Mutations in an antibody Fv modelled against an SRPBCC family protein

The target was an SRPBCC family protein from Solirubrobacterales. Its site comprised a strand near the N-terminus and the charged C-terminal helix.

Target sequence: MPKVRVRRTLAAPPAAVWAMVGDPHRLARWWPRAARVEDVSGRGFTLVLTSSRGREVRADQRMLAVERGRRCAWALQTEGTPFANVFASSETEVRLGPAADGATDVELELRQKMRGGARLGGPLVRRAGRRELRSALDALEEALAGA

Starting Fv: VH: QVQLQESGPGLVAPSQSLSITCTVSGFSLIDYRINWVRQPPGKGLEWLGMILNPRYILYNSALKSRLSISKDNSKSQVFLKMNSLHTDDTARYYCARRFRVALDYWGQGTTVTVSS VL: DIVLTQSPASLSASVGETVTITCRASGNIFEGLAWYQQKQGKSPQLLVYYADDLADGVPSRFSGSGSGTQYSLKINSLQPDDFGSYYCQHKNVRITFGGGTKLEIK

A model of the two together, with the target as the first chain:
Amino acid sequence: MPKVRVRRTLAAPPAAVWAMVGDPHRLARWWPRAARVEDVSGRGFTLVLTSSRGREVRADQRMLAVERGRRCAWALQTEGTPFANVFASSETEVRLGPAADGATDVELELRQKMRGGARLGGPLVRRAGRRELRSALDALEEALAGA
Amino acid sequence: QVQLQESGPGLVAPSQSLSITCTVSGFSLIDYRINWVRQPPGKGLEWLGMILNPRYILYNSALKSRLSISKDNSKSQVFLKMNSLHTDDTARYYCARRFRVALDYWGQGTTVTVSS
Amino acid sequence: DIVLTQSPASLSASVGETVTITCRASGNIFEGLAWYQQKQGKSPQLLVYYADDLADGVPSRFSGSGSGTQYSLKINSLQPDDFGSYYCQHKNVRITFGGGTKLEIK
């Protein structure tokens, strides 16, 4: 499965980072183009994204894993949605580890399997995914700087 | 347009302190981290530290005991102070604005010579 | 702490040539690398961030690449104005610079 991975050490302690990344309600503070999060439960959540033209896109997510203080992962619901035209699967994972001086290593991973003609854009899709994950880390660092 | 300008003492005696002021325009200091970098003559770049706000300041670990960074948002100024100067502190001192993981705008720099 | 080692320390090349300079990190830096150009007597200028993203206003003959511990800056069709020093930089919690590469135009 193709995957894109970015990693950065942030000056915030692991507990503070987990309070941000381990709570789906807070994705709108740091996830790119996230306007809000709805319908949070142990099974998943709805991520409401804003397109470049101002339209809202609702993306239901299913929780794959939660390891408190260390890891969380979720998958885009594609079946029965327009996303099925682009993705066979799309999974996102966040991993935390301790770093020197009380800092935190944060790793974001995006695993996507494309469908149809979108498979032909593989290298461009991976580059766009890296840019999105880097933007997420930039926003996460800013969100934590005030804490 | 984004600008940064350093102003410093020029010549300073060993064991004394230096103070450098970075004056910025074209953006708000509230929104951006300001970094200090120095460059000894004929040598490379050395990061000194960064300030976002009074609760969020980072220093080069090797120089931490001698450095102090502060700012005045109302004057659009950031201040670098270095104590207990050595001749090895002779360098051109820059302030620069952080952009993502890099430094996108730099001042022209000000040269400080530490000499008897 | 991450150490950045640039090579070569200096090189000479002619106008119109393509040159590549490298930056090796002591550990994986996950493409968190920037490149700067410093012309004689001037301040550094950002060329590349995130290993391969070109900064605004930088000519497309400059390109960055690399992953893991190995990174490169490539300058296609060298111009006289490209003379100067080049530095790589990494940001973790703190910022670290490479030792620099001096590019001399023949």

All structures and outcomes here are computational predictions, and none has been checked by experiment. Numbering is sequential along each chain. Binder residues are marked VH or VL, and unmarked residues are the target's. Each variant was built on and compared with the running best, initially the starting Fv.

The first variant changed VH valine 101 to tryptophan in CDR-H3, where the valine grazed Arg8. Predicted binding was much weaker. The indole lay against Arg8, but VL Asn92 lost its hydrogen bonds to Thr9, suggesting that the bulk disturbed the fit along the strand.

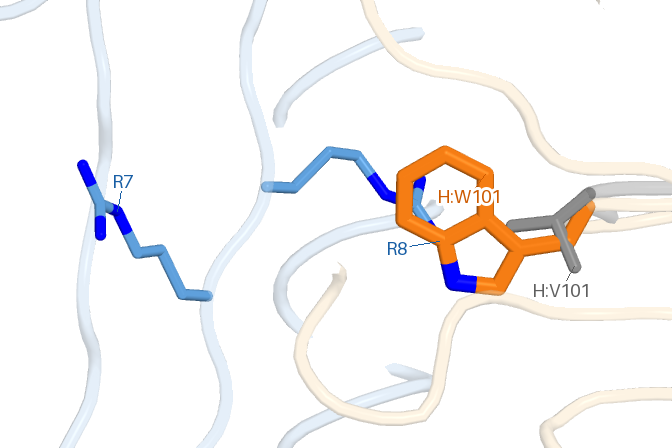
VH valine 101 to tryptophan near Arg7 and Arg8, with the old side chain gray, the new one orange and target residues blue. These views use one predicted model apiece and draw its polar contacts as dashes; some don't hold up in repeat predictions, and the text doesn't count them.

In CDR-H1, mutation of VH arginine 33 to methionine replaced a residue salt-bridged to Glu142. This variant ranked higher and became the running best. Methionine rested against Glu141, while VH Leu52 gained contact with Ala145 and VH Asn53 hydrogen-bonded to its backbone. VH Arg98 also let go of Glu142. A flexible, uncharged side chain may have let CDR-H2 settle onto the helix end.

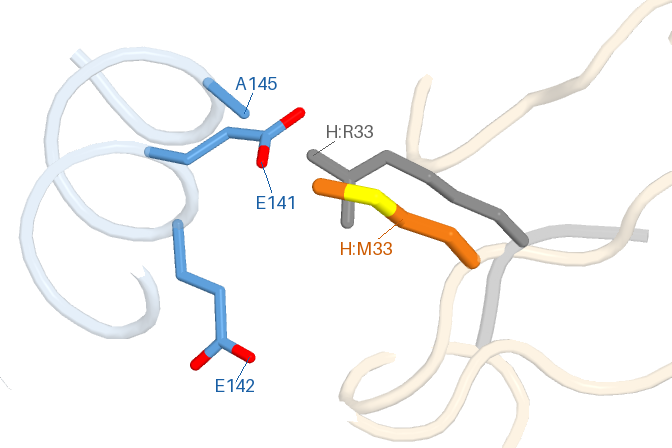
VH arginine 33 to methionine, with Glu141, Glu142 and Ala145.

VH arginine 100 to lysine, VH valine 101 to threonine and VL glutamate 31 to leucine came together. The arginine had engaged Ser135 and Asp138, the valine skimmed Arg8 and Asp138, and the glutamate paired with Arg134. The modelled interaction became far weaker. Lysine kept the Asp138 salt bridge without the Ser135 hydrogen bond, threonine changed little, and leucine offered Arg130 and Arg134 only nonpolar contact. The lost polar bonds were plausible causes.

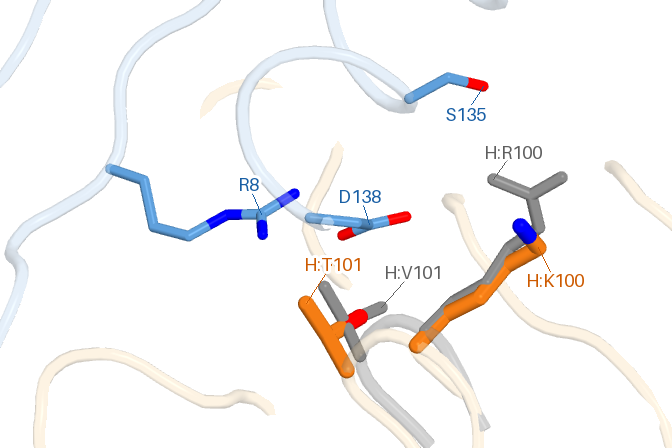
VH arginine 100 to lysine and VH valine 101 to threonine, with Arg8, Ser135 and Asp138.

Mutation of VH tyrosine 56 to arginine altered a CDR-H2 residue that covered Ala11 and Ala145 and hydrogen-bonded to Glu141. It ranked far lower. The complex could not be modelled reliably, though a charged side chain might suit these alanines poorly.

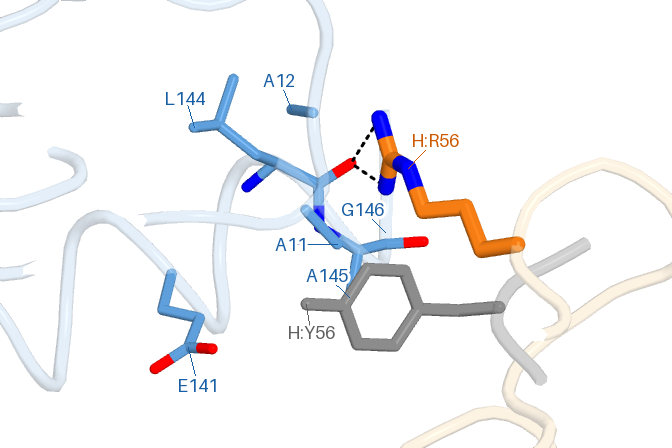
VH tyrosine 56 to arginine, with Ala11, Glu141, Ala145 and their neighbours.

Changing VH tyrosine 56 to phenylalanine removed only the hydroxyl directed at Glu141. This was predicted to impair binding severely. The ring retained only Ala11, while VL Asn92 lost its Thr9 hydrogen bonds and VL Val93 left Ala11. In this background, the hydroxyl may have steadied the wider interface.

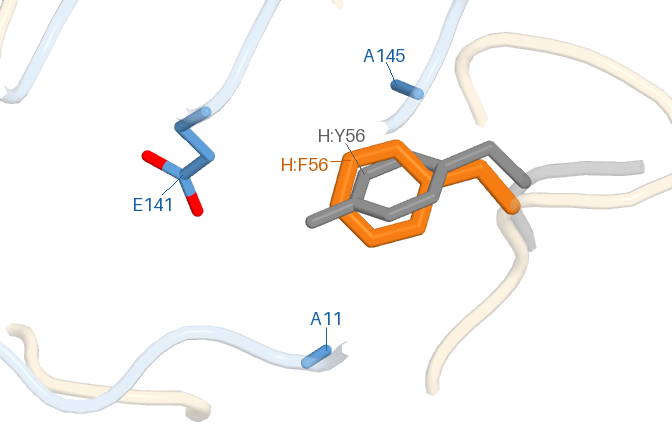
VH tyrosine 56 to phenylalanine, with Ala11, Glu141 and Ala145.

Another variant combined VH tyrosine 56 to threonine, VH leucine 58 to alanine and VL phenylalanine 30 to glutamine. Both VH residues had touched Ala11, and the phenylalanine lay against Arg7. It was greatly inferior by the score. Threonine reached only Ala11 and alanine made no lasting contact, although glutamine hydrogen-bonded to the Arg7 backbone and, through its own backbone, to Arg134. Reduced nonpolar cover probably outweighed these gains.

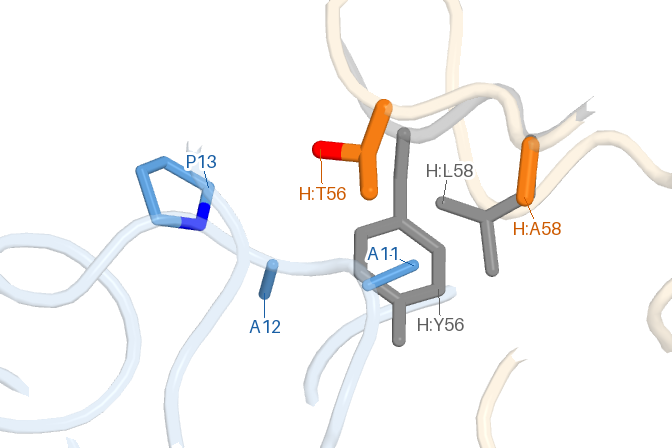
VH tyrosine 56 to threonine and VH leucine 58 to alanine by Ala11, Ala12 and Pro13, with the old binder superposed on the new pose.

VH asparagine 53 to isoleucine, VL aspartate 52 to glutamine and VL asparagine 92 to aspartate altered the partners of the Ala145 backbone, Arg127 and Thr9, respectively. Predicted binding was far weaker. With no dependable model of the complex, contacts could not explain the result.

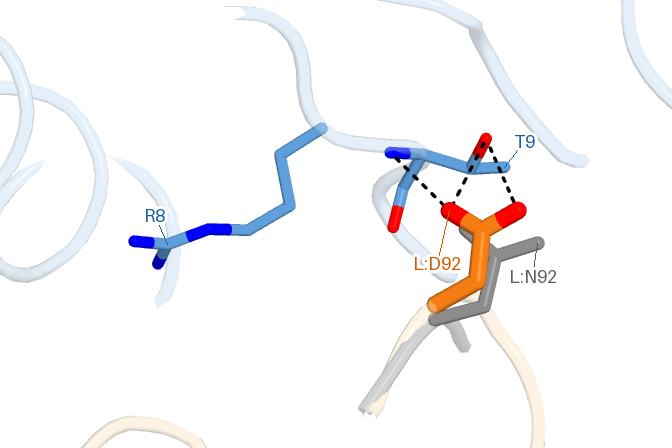
VL asparagine 92 to aspartate, with Arg8 and Thr9.

Next came VH methionine 33 to isoleucine, at the residue resting against Glu141. The variant ranked much lower. Isoleucine touched Ala145 instead, and VL contacts with Arg127, the Thr9 backbone and Ala11 were lost. Hydrophobicity alone seemed insufficient, and methionine's unbranched shape may have mattered.

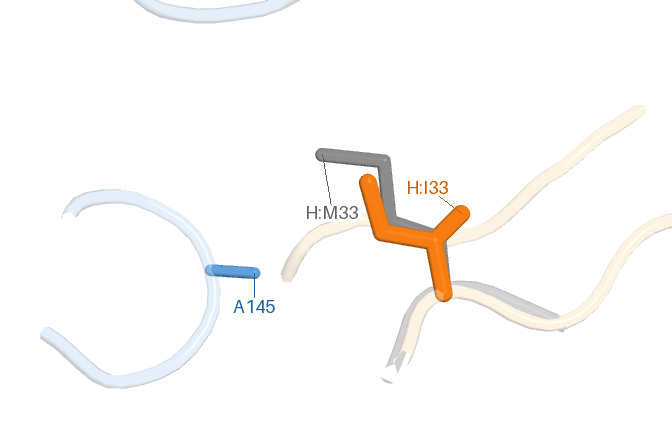
VH methionine 33 to isoleucine beside Ala145, with the old binder superposed on the new pose.

VL glycine 32 to asparagine, VL aspartate 52 to glutamate and VL arginine 94 to tyrosine were introduced together. The glycine had no persistent contact, the aspartate paired with Arg127, and the arginine brushed Asp101. The modelled interaction grew stronger, and all three were carried forward in the running best. Asparagine hydrogen-bonded to the Arg7 backbone, the longer glutamate reached both Arg127 and Arg130, and tyrosine remained peripheral. VL Val93 also gained a backbone-to-backbone hydrogen bond with Thr9. Firmer attachment to strand and helix probably helped, but no mutation could be credited alone.

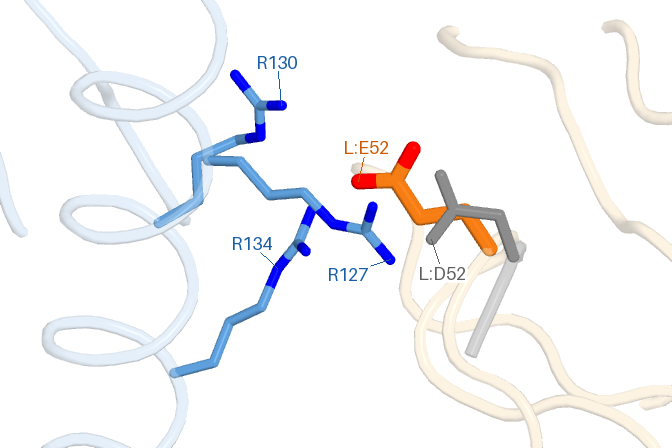
VL aspartate 52 to glutamate, with Arg127, Arg130 and Arg134.

VH tyrosine 56 to phenylalanine was then joined by VL phenylalanine 30 to histidine, beside Arg7, and VL valine 93 to threonine. The valine, in CDR-L3, had lain along Thr9, Leu10 and Ala11. Predicted binding was weaker. Histidine kept Arg7 and VH Phe56 kept only Ala11, while threonine lost the backbone bond and merely grazed Thr9 and Ala103. A looser hold on the strand was a possible cause.

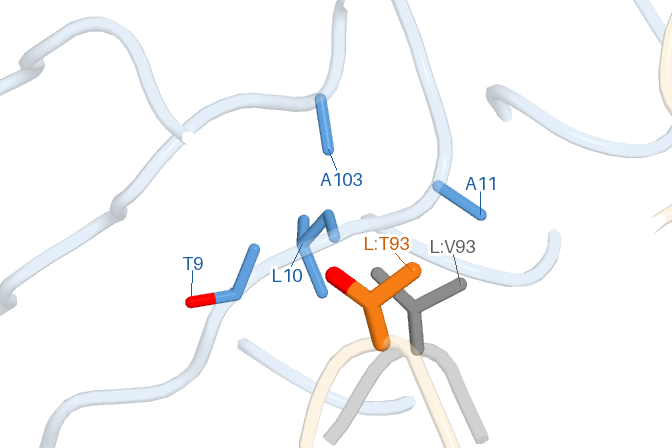
VL valine 93 to threonine, with Thr9, Leu10, Ala11 and Ala103.

A further variant carried VH asparagine 53 to tyrosine, VL tyrosine 50 to glutamate and VL lysine 91 to histidine. The asparagine had bonded to the Ala145 backbone, the tyrosine to Arg8 and Asp138, and the lysine to Glu141. It ranked far lower. The Fv shifted, and although VH Tyr53 engaged Leu144 and Ala145, histidine lost Glu141 and glutamate paired with Arg8 uncomfortably near Asp138. Charge mismatch may have helped pull VL Val93 from the strand.

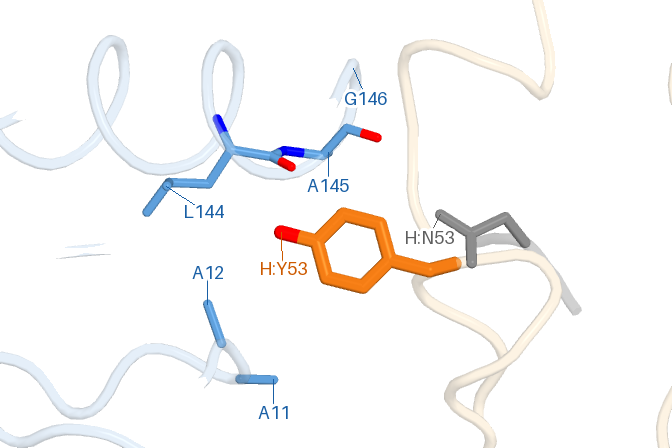
VH asparagine 53 to tyrosine near Leu144, Ala145 and Gly146, with the old binder superposed on the new pose.

VH tyrosine 56 to phenylalanine was also combined with VL aspartate 53 to lysine and VL valine 93 to glutamine, replacing partners of Arg127 and the strand, respectively. The combination was predicted to impair binding. Phenylalanine covered both alanines, and glutamine kept the Thr9 backbone bond but lost Leu10. Lysine gave up the salt bridge and sat near Arg131, where repulsion was likely.

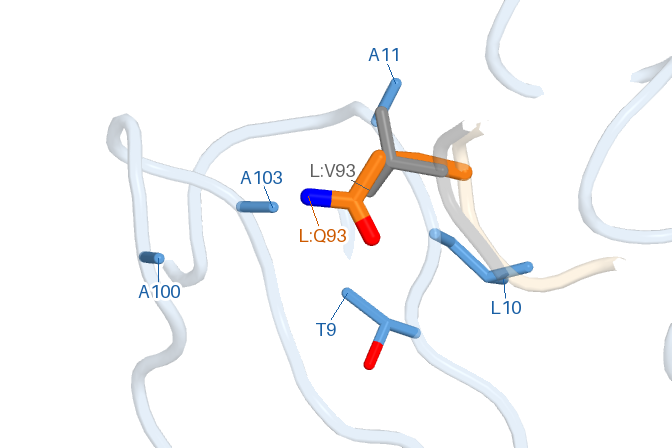
VL valine 93 to glutamine, with Thr9, Leu10, Ala11, Ala100 and Ala103.

On its own, VH leucine 58 to serine altered a side chain touching Ala11. The modelled interaction weakened sharply. Serine made no stable contact, and VL Val93 lost Leu10 and its Thr9 backbone bond. The leucine's bulk apparently supported the neighbouring strand contacts too.

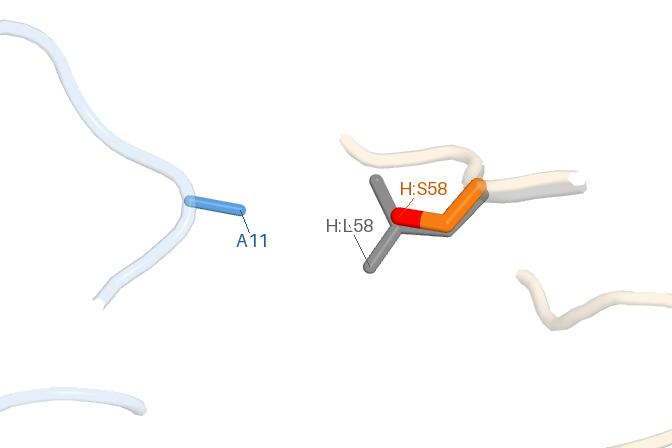
VH leucine 58 to serine beside Ala11.

VH tyrosine 56 to phenylalanine was retried alone on the running best, again removing the hydroxyl bonded to Glu141. Predicted binding was essentially unchanged, and tyrosine was retained. The ring held both Ala11 and Ala145, although VH Met33 left Glu141. The contrast with the earlier single mutation suggested that the VL changes had made the hydroxyl dispensable.

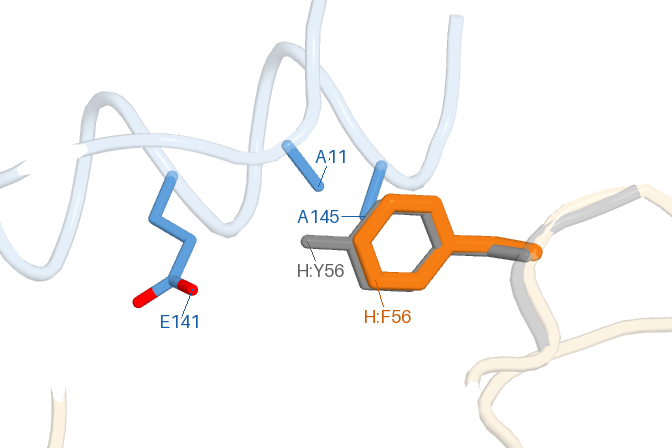
VH tyrosine 56 to phenylalanine, with Ala11, Glu141 and Ala145.

VH arginine 98 to leucine, VL glutamate 52 to aspartate and VL valine 93 to threonine changed residues contacting Glu141, the Arg127 and Arg130 pair, and the strand, respectively. The result was inferior by the score. Leucine lost Glu141, aspartate reached only Arg127, and VH Arg100 left Asp138. Threonine kept the backbone bond but not Leu10. The lost salt bridges probably contributed.

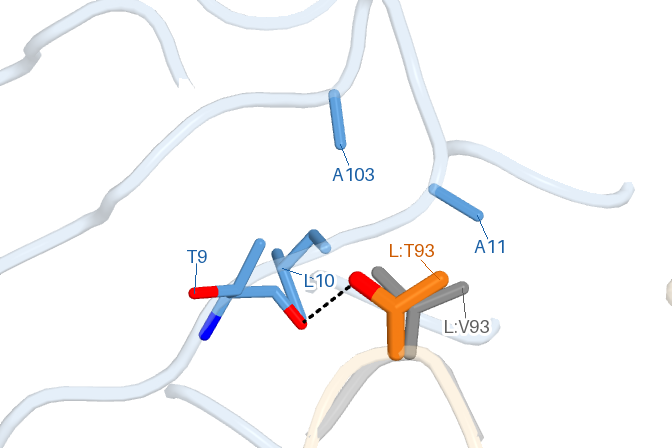
VL valine 93 to threonine, with Thr9, Leu10, Ala11 and Ala103.

Within CDR-L3, VL lysine 91 to glutamate, VL asparagine 92 to serine and VL valine 93 to threonine replaced the partner of Glu141 and the residues against Thr9. This variant ranked lower. Glutamate paired with Arg8 but lay near Glu141, serine scarcely reached Thr9, and threonine moved to Ala100. The Fv shifted, perhaps through charge repulsion, and VH Asn53 and VH Tyr56 lost Ala145.

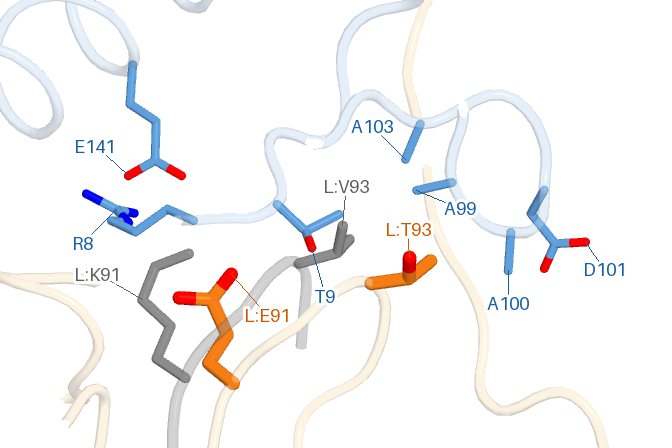
VL valine 93 to threonine and VL lysine 91 to glutamate, with Arg8, Thr9, Ala100 and Glu141.

The best design overall carried VH Met33, VL Asn32, VL Glu52 and VL Tyr94. Its interface was confidently modelled, and its predicted binding was far stronger than that of the starting Fv.

Final Fv: VH: QVQLQESGPGLVAPSQSLSITCTVSGFSLIDYMINWVRQPPGKGLEWLGMILNPRYILYNSALKSRLSISKDNSKSQVFLKMNSLHTDDTARYYCARRFRVALDYWGQGTTVTVSS VL: DIVLTQSPASLSASVGETVTITCRASGNIFENLAWYQQKQGKSPQLLVYYAEDLADGVPSRFSGSGSGTQYSLKINSLQPDDFGSYYCQHKNVYITFGGGTKLEIK

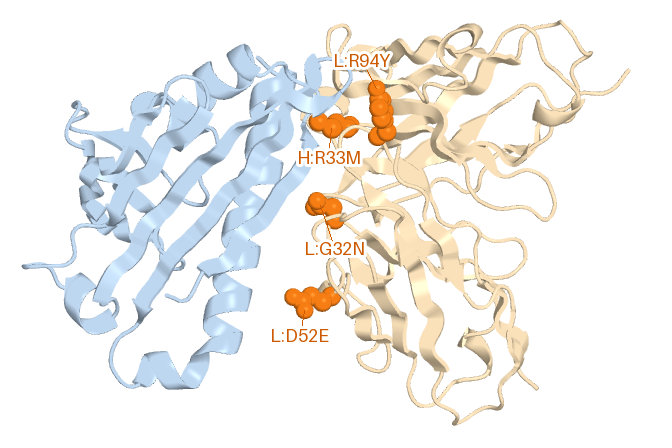
The final complex, with the target pale blue, the binder pale orange and side chains that differ from the start as orange spheres.

Overall, the predictions favored charges matched to the helix: acidic VL residues 31, 52 and 53 facing Arg127, Arg130 and Arg134, and basic VH Arg98, VH Arg100 and VL Lys91 facing Asp138 and Glu141. VL Tyr50 suited the mixed charges of Arg8 and Asp138. Along the strand, they favored backbone hydrogen bonds from VL Asn32 and VL Val93, with the valine also covering Leu10. These preferences came from combined mutations and were therefore less certain.

Single mutations supported methionine at VH 33 and, over Ala11 and Ala145, an aromatic ring at VH 56 with leucine at VH 58, preferably keeping the tyrosine hydroxyl. The predictions disfavored tryptophan at VH 101, isoleucine at VH 33, small or charged replacements over the alanines, like charges facing the helix, and changes that loosened CDR-L3 from Thr9.